# Tuning a minibinder against a chemoreceptor zinc-binding domain

The target was a chemoreceptor zinc-binding domain-containing protein from Pseudomonadota, possibly a single domain of it: MNKADLLRVTRKAKSSHIRWRAYAQALVAGLDVPVDNAPVSHLSCGFGKWYYGEGARHLGHLDVYRNIETPHEILHDIYGCIHALIDDGKTEAATPMLEQLIGVSRTLLDAIQLLDREVMAMPDRHFPDHAAIHAGHMAEIPAGSSGFRALQAKAR

The starting design was a 63-residue minibinder: MRPTPKTPAGRRRQRRELRPELEAIIKDVQDTFPETFGNSDDPEVVANKNEAVSFLRDEIAKL

The site ran along a target helix and into the following loop. At one end lay the target's positively charged Arg11, Lys12 and Lys14. Ser15, Ile18, Arg19 and Arg21 formed the middle, and Ala22, Tyr23, Ala26, Ala29, Leu31 and Val33 made a more hydrophobic far end. The binder met this surface with two helices and the loop between them.

Nothing was measured at the bench: all structures and effects on binding were model predictions. Each step made one swap in the running best, initially the starting design, and was compared with it.

Step 1. A52F, in the binder's second helix, was predicted to bind far more weakly. Ala52 had only grazed the target's Arg19, Ala22 and Tyr23, and with phenylalanine there the binder could not be placed reliably. The gap may have had room for a methyl group but not for a ring.

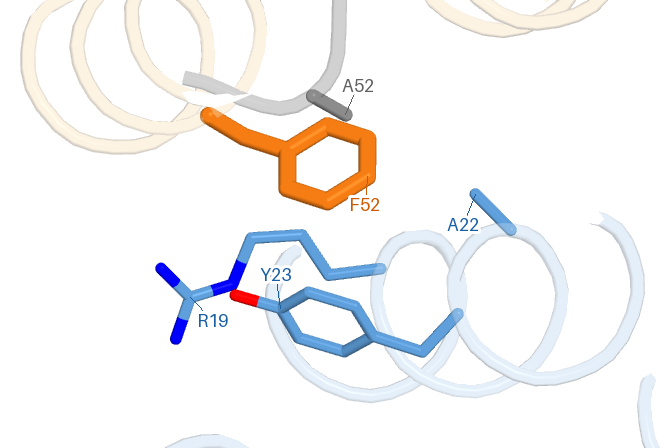
A52F beside target Arg19, Ala22 and Tyr23, with the old side chain in gray, the new one in orange and target residues in blue. The close-ups each come from a single predicted structure, whose polar contacts are dashed; the text counts only contacts that most of the models share.

Step 2. F55R, further along that helix, was computed to be strongly unfavorable. Phe55 had rested against the target's Tyr23, Leu31, Val33 and Pro34. Arginine still reached Tyr23 and Pro34 but gave up Leu31 and Val33, suggesting that a flexible, charged side chain covered this greasy patch poorly.

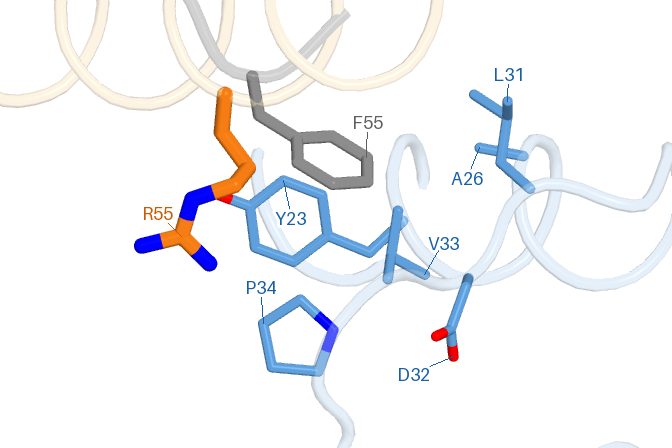
F55R among target Tyr23, Leu31, Val33 and Pro34.

Step 3. D42W, in the binder's connecting loop, was expected to reduce affinity sharply. Asp42 had lain against target Arg11 and formed a salt bridge with it. Tryptophan removed the negative charge and added bulk, and either could explain why no convincing complex emerged.

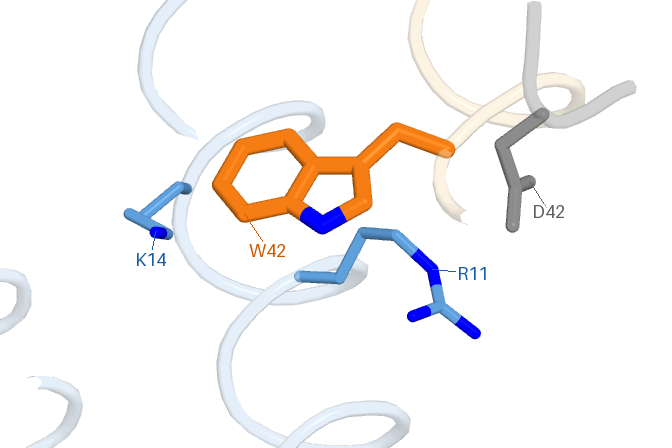
D42W laid onto the earlier design's pose, near target Arg11 and Lys14.

Step 4. R11W, at the binder's own Arg11 in the first helix, was far inferior by the score. The arginine had merely brushed target Gly30, yet the variant's placement on the target became uncertain. So slight a contact did not explain the loss.

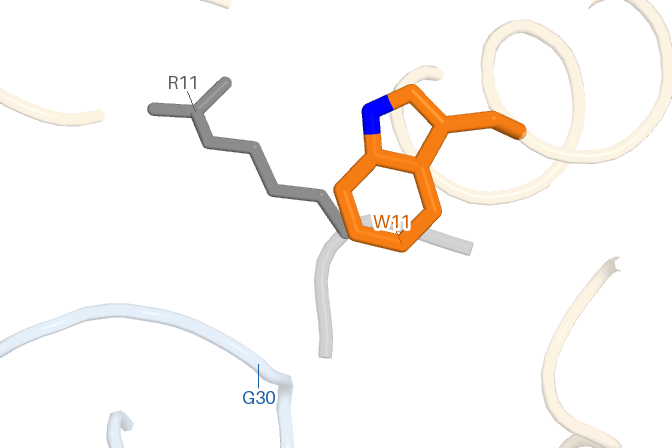
The binder's R11W swap laid onto the earlier design's pose, near target Gly30.

Step 5. With L22K in the first helix, the design was predicted to bind much more weakly. Leu22 had leaned on target Leu31. Lysine kept that contact, reached target Ala29 and hydrogen-bonded to its backbone. Binder Ile25, Asn48 and Ala52 also gained contacts, although Phe55 lost target Tyr23. The cost of putting a charge against a hydrophobic surface may have outweighed the additions.

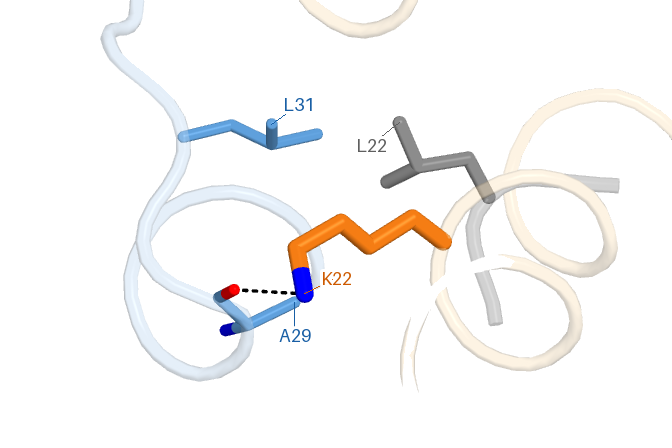
L22K next to target Ala29 and Leu31.

Step 6. A large drop in affinity was expected from T36R, late in the first helix. Thr36 had sat against the target's Lys14 and Ile18, while the arginine variant had no dependable binding mode. A long, positive side chain plausibly suffered from crowding, or from repulsion by target Lys14 and nearby arginines.

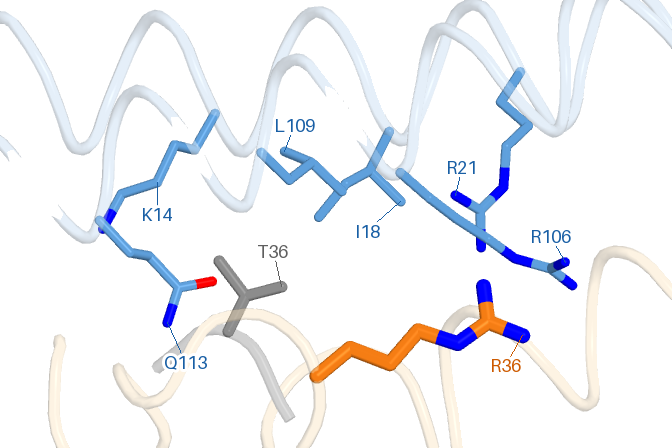
T36R laid onto the earlier design's pose, with target residues including Lys14, Ile18, Arg21 and Arg106.

Step 7. E35Y, one position earlier, was computed to be highly unfavorable. Glu35 had made no consistent contact with the target, and the tyrosine variant could not be docked with confidence. The contacts left this unexplained, though losing a negative charge near a positive surface may have mattered.

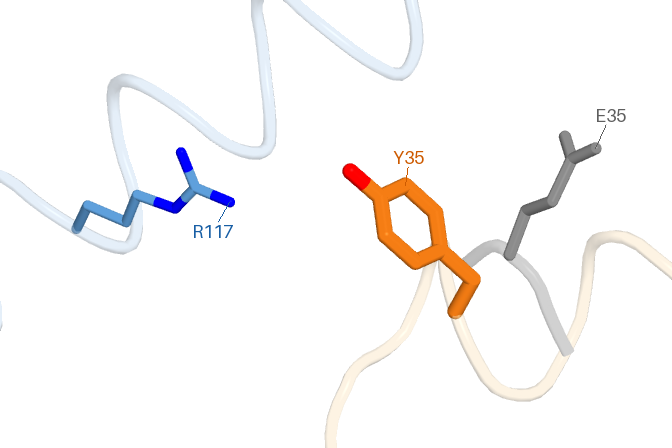
E35Y shown with target Arg117.

Step 8. I25K, in the first helix, left the design far inferior by the score. Ile25 had nestled against the target's Ala22 and Gln25, and lysine yielded no trustworthy complex. A branched hydrocarbon probably suited this spot better than a side chain whose charged tip needs water.

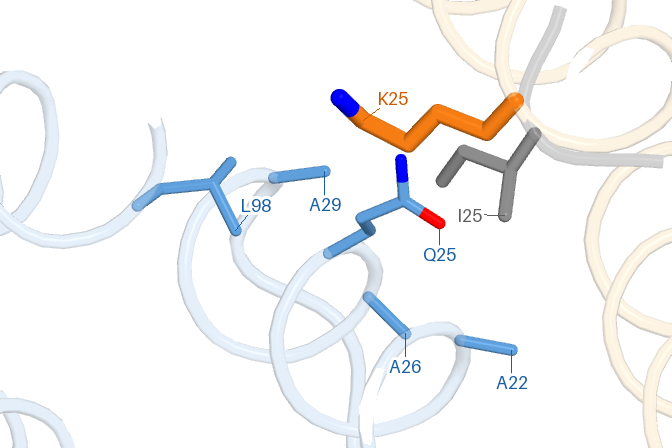
I25K amid target Ala22, Gln25, Ala26 and Ala29.

Step 9. F37P, at the end of the first helix, was predicted to bind far more weakly. Phe37 had covered the target's Arg11, Lys14 and Ser15. With proline the binder shifted, the new residue only skimmed target Gln113, and binder Thr36 lost target Lys14. Proline lacks both the aromatic surface and a backbone hydrogen-bond donor, so packing and helix shape may both have suffered.

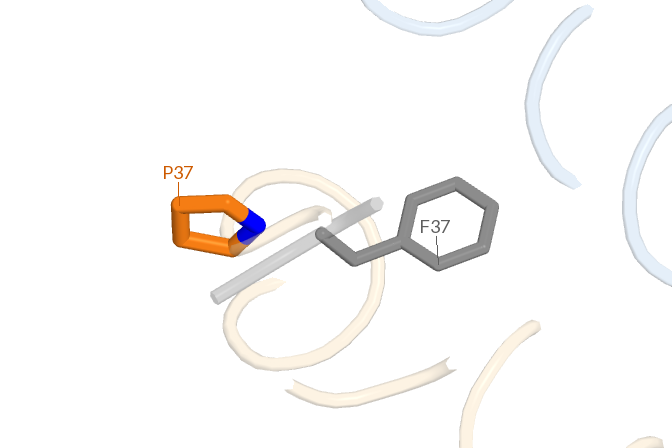
F37P with the old binder laid onto the new pose and no target residue close enough to draw.

Step 10. I25N was expected to reduce affinity, though less severely than lysine at the same position. Asparagine kept Ile25's contacts with target Ala22 and Gln25 and added a hydrogen bond to the Ala22 backbone, while binder Phe55 picked up target Ala26. Taken together, the two swaps suggested that nonpolar packing was worth more here than a polar group, even one with a partner.

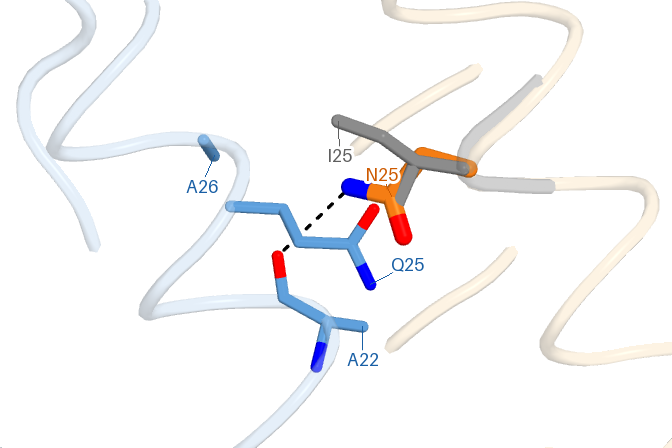
I25N beside target Ala22, Gln25 and Ala26.

Step 11. E59F, late in the second helix, was computed to be very unfavorable. Glu59 had touched target Leu31, a seemingly natural partner for phenylalanine, but the variant found no reliable position on the target. The ring may have been too large beside a leucine already contacted by binder Leu22 and Phe55.

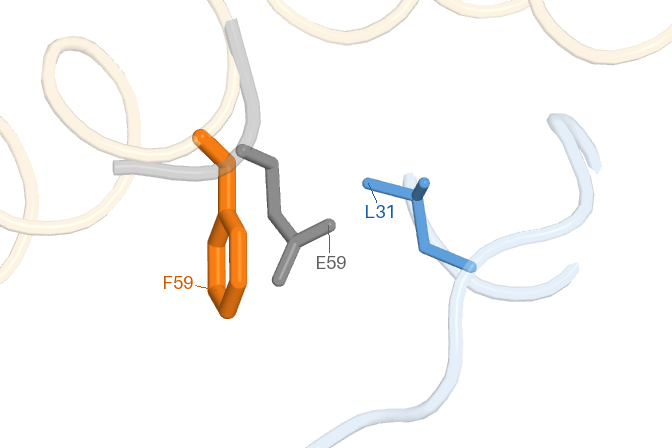
E59F laid onto the earlier design's pose, next to target Leu31.

Step 12. F55M was far inferior by the score. Where Phe55 had spanned the target's Tyr23, Leu31, Val33 and Pro34, methionine left the whole arrangement in doubt. Since a charged and a nonpolar replacement both fared badly, the flat, rigid shape of the ring probably mattered as well as its hydrophobicity.

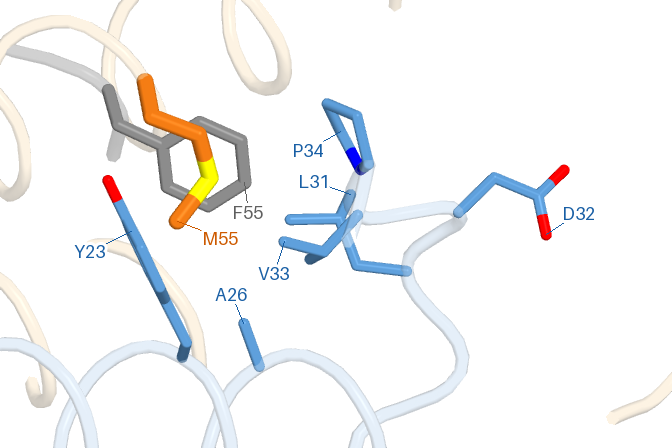
F55M among target Tyr23, Leu31, Val33 and Pro34.

Step 13. The loop variant D42Q was predicted to bind much more weakly. Glutamine can form hydrogen bonds but could not reproduce Asp42's salt bridge to target Arg11, and no credible complex was found. Both replacements tried here were neutral, which pointed to the charge, although aspartate's short side chain may also have shaped the loop.

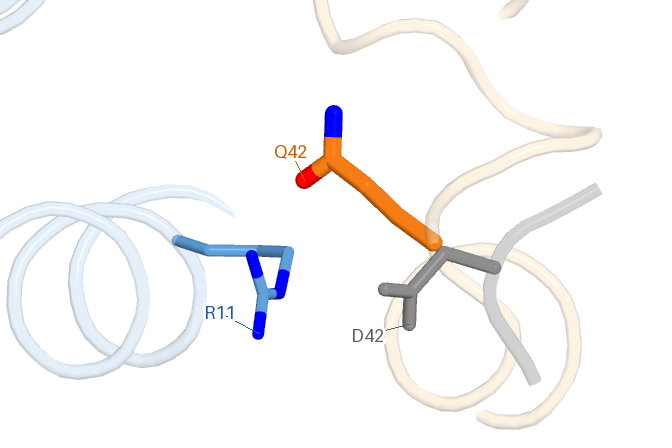
D42Q laid onto the earlier design's pose, beside target Arg11.

Step 14. E59N was expected to enhance affinity greatly, and this variant replaced the starting design as the running best. Asn59 lay against target Leu31 just as Glu59 had, so no new contact accounted for the gain. A small, neutral side chain may have been easier to seat there than either charged glutamate or the bulky phenylalanine tried earlier.

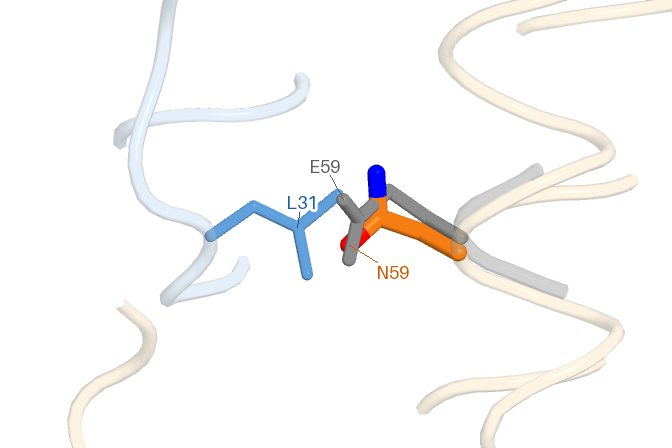
E59N next to target Leu31.

Step 15. E51M, in the second helix of the design now carrying Asn59, was about level by the score and was not kept. Methionine preserved Glu51's packing against target Arg19 but lost the salt bridge, while binder Phe55 gained target Ala26. Either that ion pair contributed little, or other changes offset its loss.

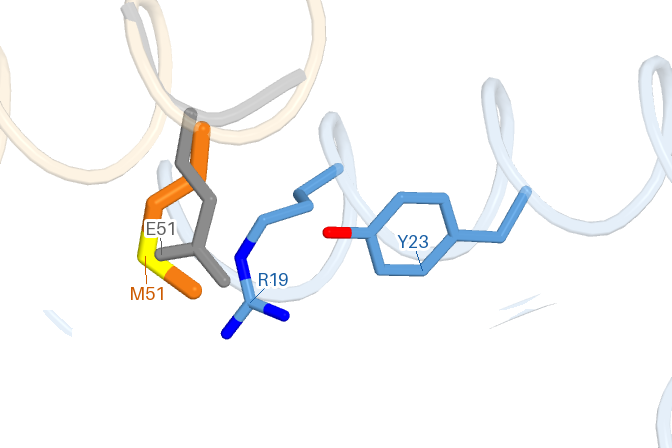
E51M beside target Arg19 and Tyr23.

Step 16. F37W was computed to be unfavorable. Tryptophan settled on target Ile18 instead of Phe37's partners Arg11, Lys14 and Ser15. Binder Val45 gained target Lys12 and Ser15, but Asp42 lost its packing and salt bridge with target Arg11, and Glu51 lost its packing on target Arg19. The larger ring seemed to disturb its neighbors, so, as with proline, phenylalanine looked the better fit.

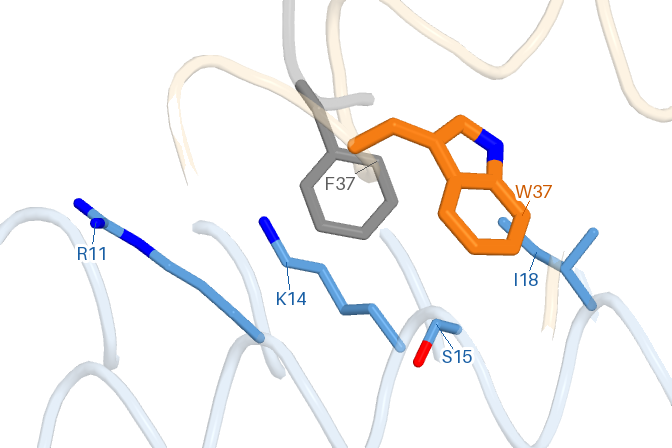
F37W among target Arg11, Lys14, Ser15 and Ile18.

Step 17. D28T, in the first helix, left predicted affinity essentially unchanged and was not carried forward. Asp28 had formed a salt bridge with target Arg21 and a hydrogen bond with target Gln25. Threonine made no lasting contact, and binder Thr32 lost its hydrogen bond to Arg21. New packing of binder Leu18, Glu21 and Leu22 against target Gly30, Ala29 and Ala26, respectively, may have compensated.

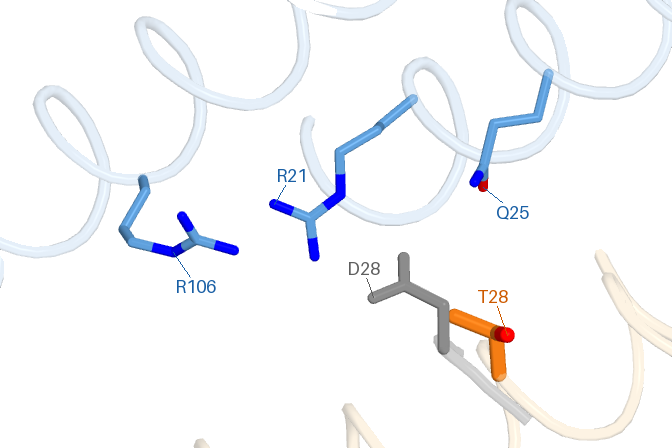
D28T shown with target Arg21, Gln25 and Arg106.

Step 18. With E44D, early in the second helix, the design was predicted to bind more tightly and became the running best. Aspartate kept glutamate's charge and its contact with target Lys12 on a side chain one carbon shorter. Further away, binder Glu21 gained target Ala29, and Leu22 and Ile25 both gained target Ala26. The shorter residue may have let the binder settle more snugly along the site.

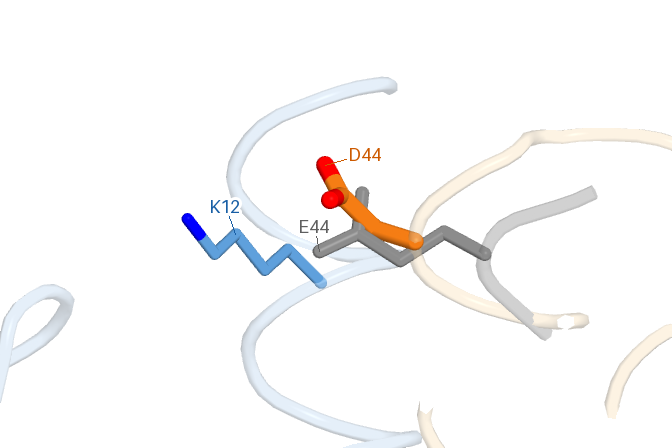
E44D next to target Lys12.

Step 19. V45Y, at the neighboring position, was expected to reduce affinity steeply. Val45 had fitted against the target's Arg11 and Ser15, whereas tyrosine held only Ser15 and the binder moved. Binder Glu51 gained a hydrogen bond to target Tyr23 but approached the like-charged target Asp36, and Phe55 reached target Asp32. Meanwhile Leu22 and Ile25 lost target Ala26, and Thr36 lost target Ile18. The big ring probably pushed the binder out of its seat.

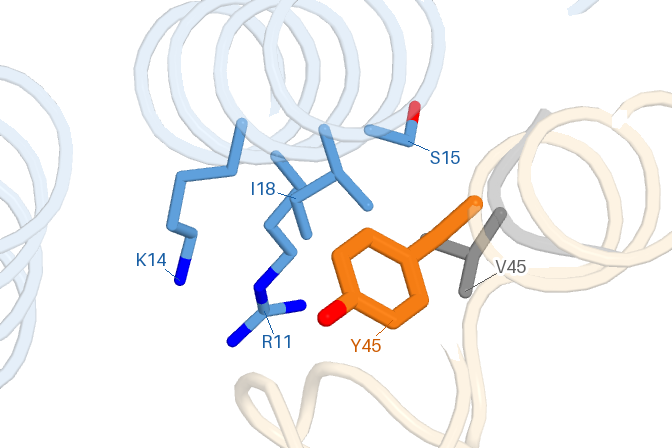
V45Y among target Arg11, Lys14, Ser15 and Ile18.

The best design overall carried E59N and E44D and was predicted to bind far more tightly than the start, in a confidently modelled complex: MRPTPKTPAGRRRQRRELRPELEAIIKDVQDTFPETFGNSDDPDVVANKNEAVSFLRDNIAKL

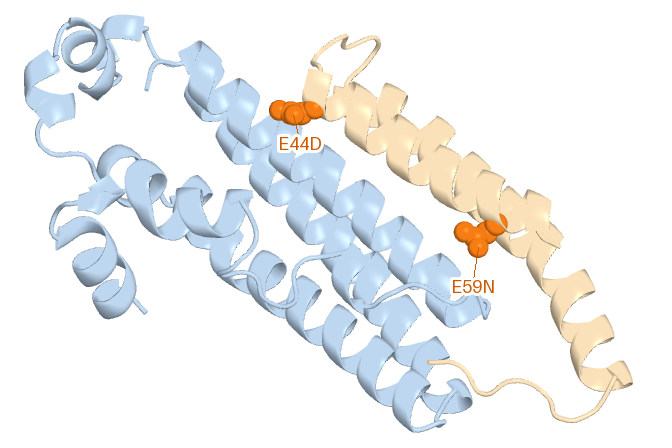
The final complex, with the target in pale blue, the binder in pale orange and the side chains changed by E44D and E59N as orange spheres.

For this target, the predictions favored closely fitted nonpolar side chains at the hydrophobic end: binder Leu22 on target Ala26 and Leu31, Ile25 on target Ala22, Gln25 and Ala26, and the ring of Phe55 across target Tyr23, Leu31 and Val33. At binder position 59, small, neutral asparagine did best of the residues tried.

At the positive end, they favored binder Phe37 across target Arg11, Lys14 and Ser15, Asp42 paired with target Arg11, a short Asp44 by target Lys12, and compact residues at binder positions 36 and 45. In the middle, they favored a small residue at binder position 52. Binder Phe33 lay on target Ser15 and Ile18, and Asn48 hydrogen-bonded to target Ser15 and Arg19, though neither was tested. The salt bridges from binder Asp28 and Glu51 could each be given up at little predicted cost.

The predictions argued against enlarging side chains in snug positions, replacing Phe37, Phe55 or Asp42, and trading hydrophobic packing for polar groups, even when a hydrogen bond appeared. They also warned against assuming that residues with little or no target contact, such as the binder's Arg11 and Glu35, were free to take large aromatic side chains.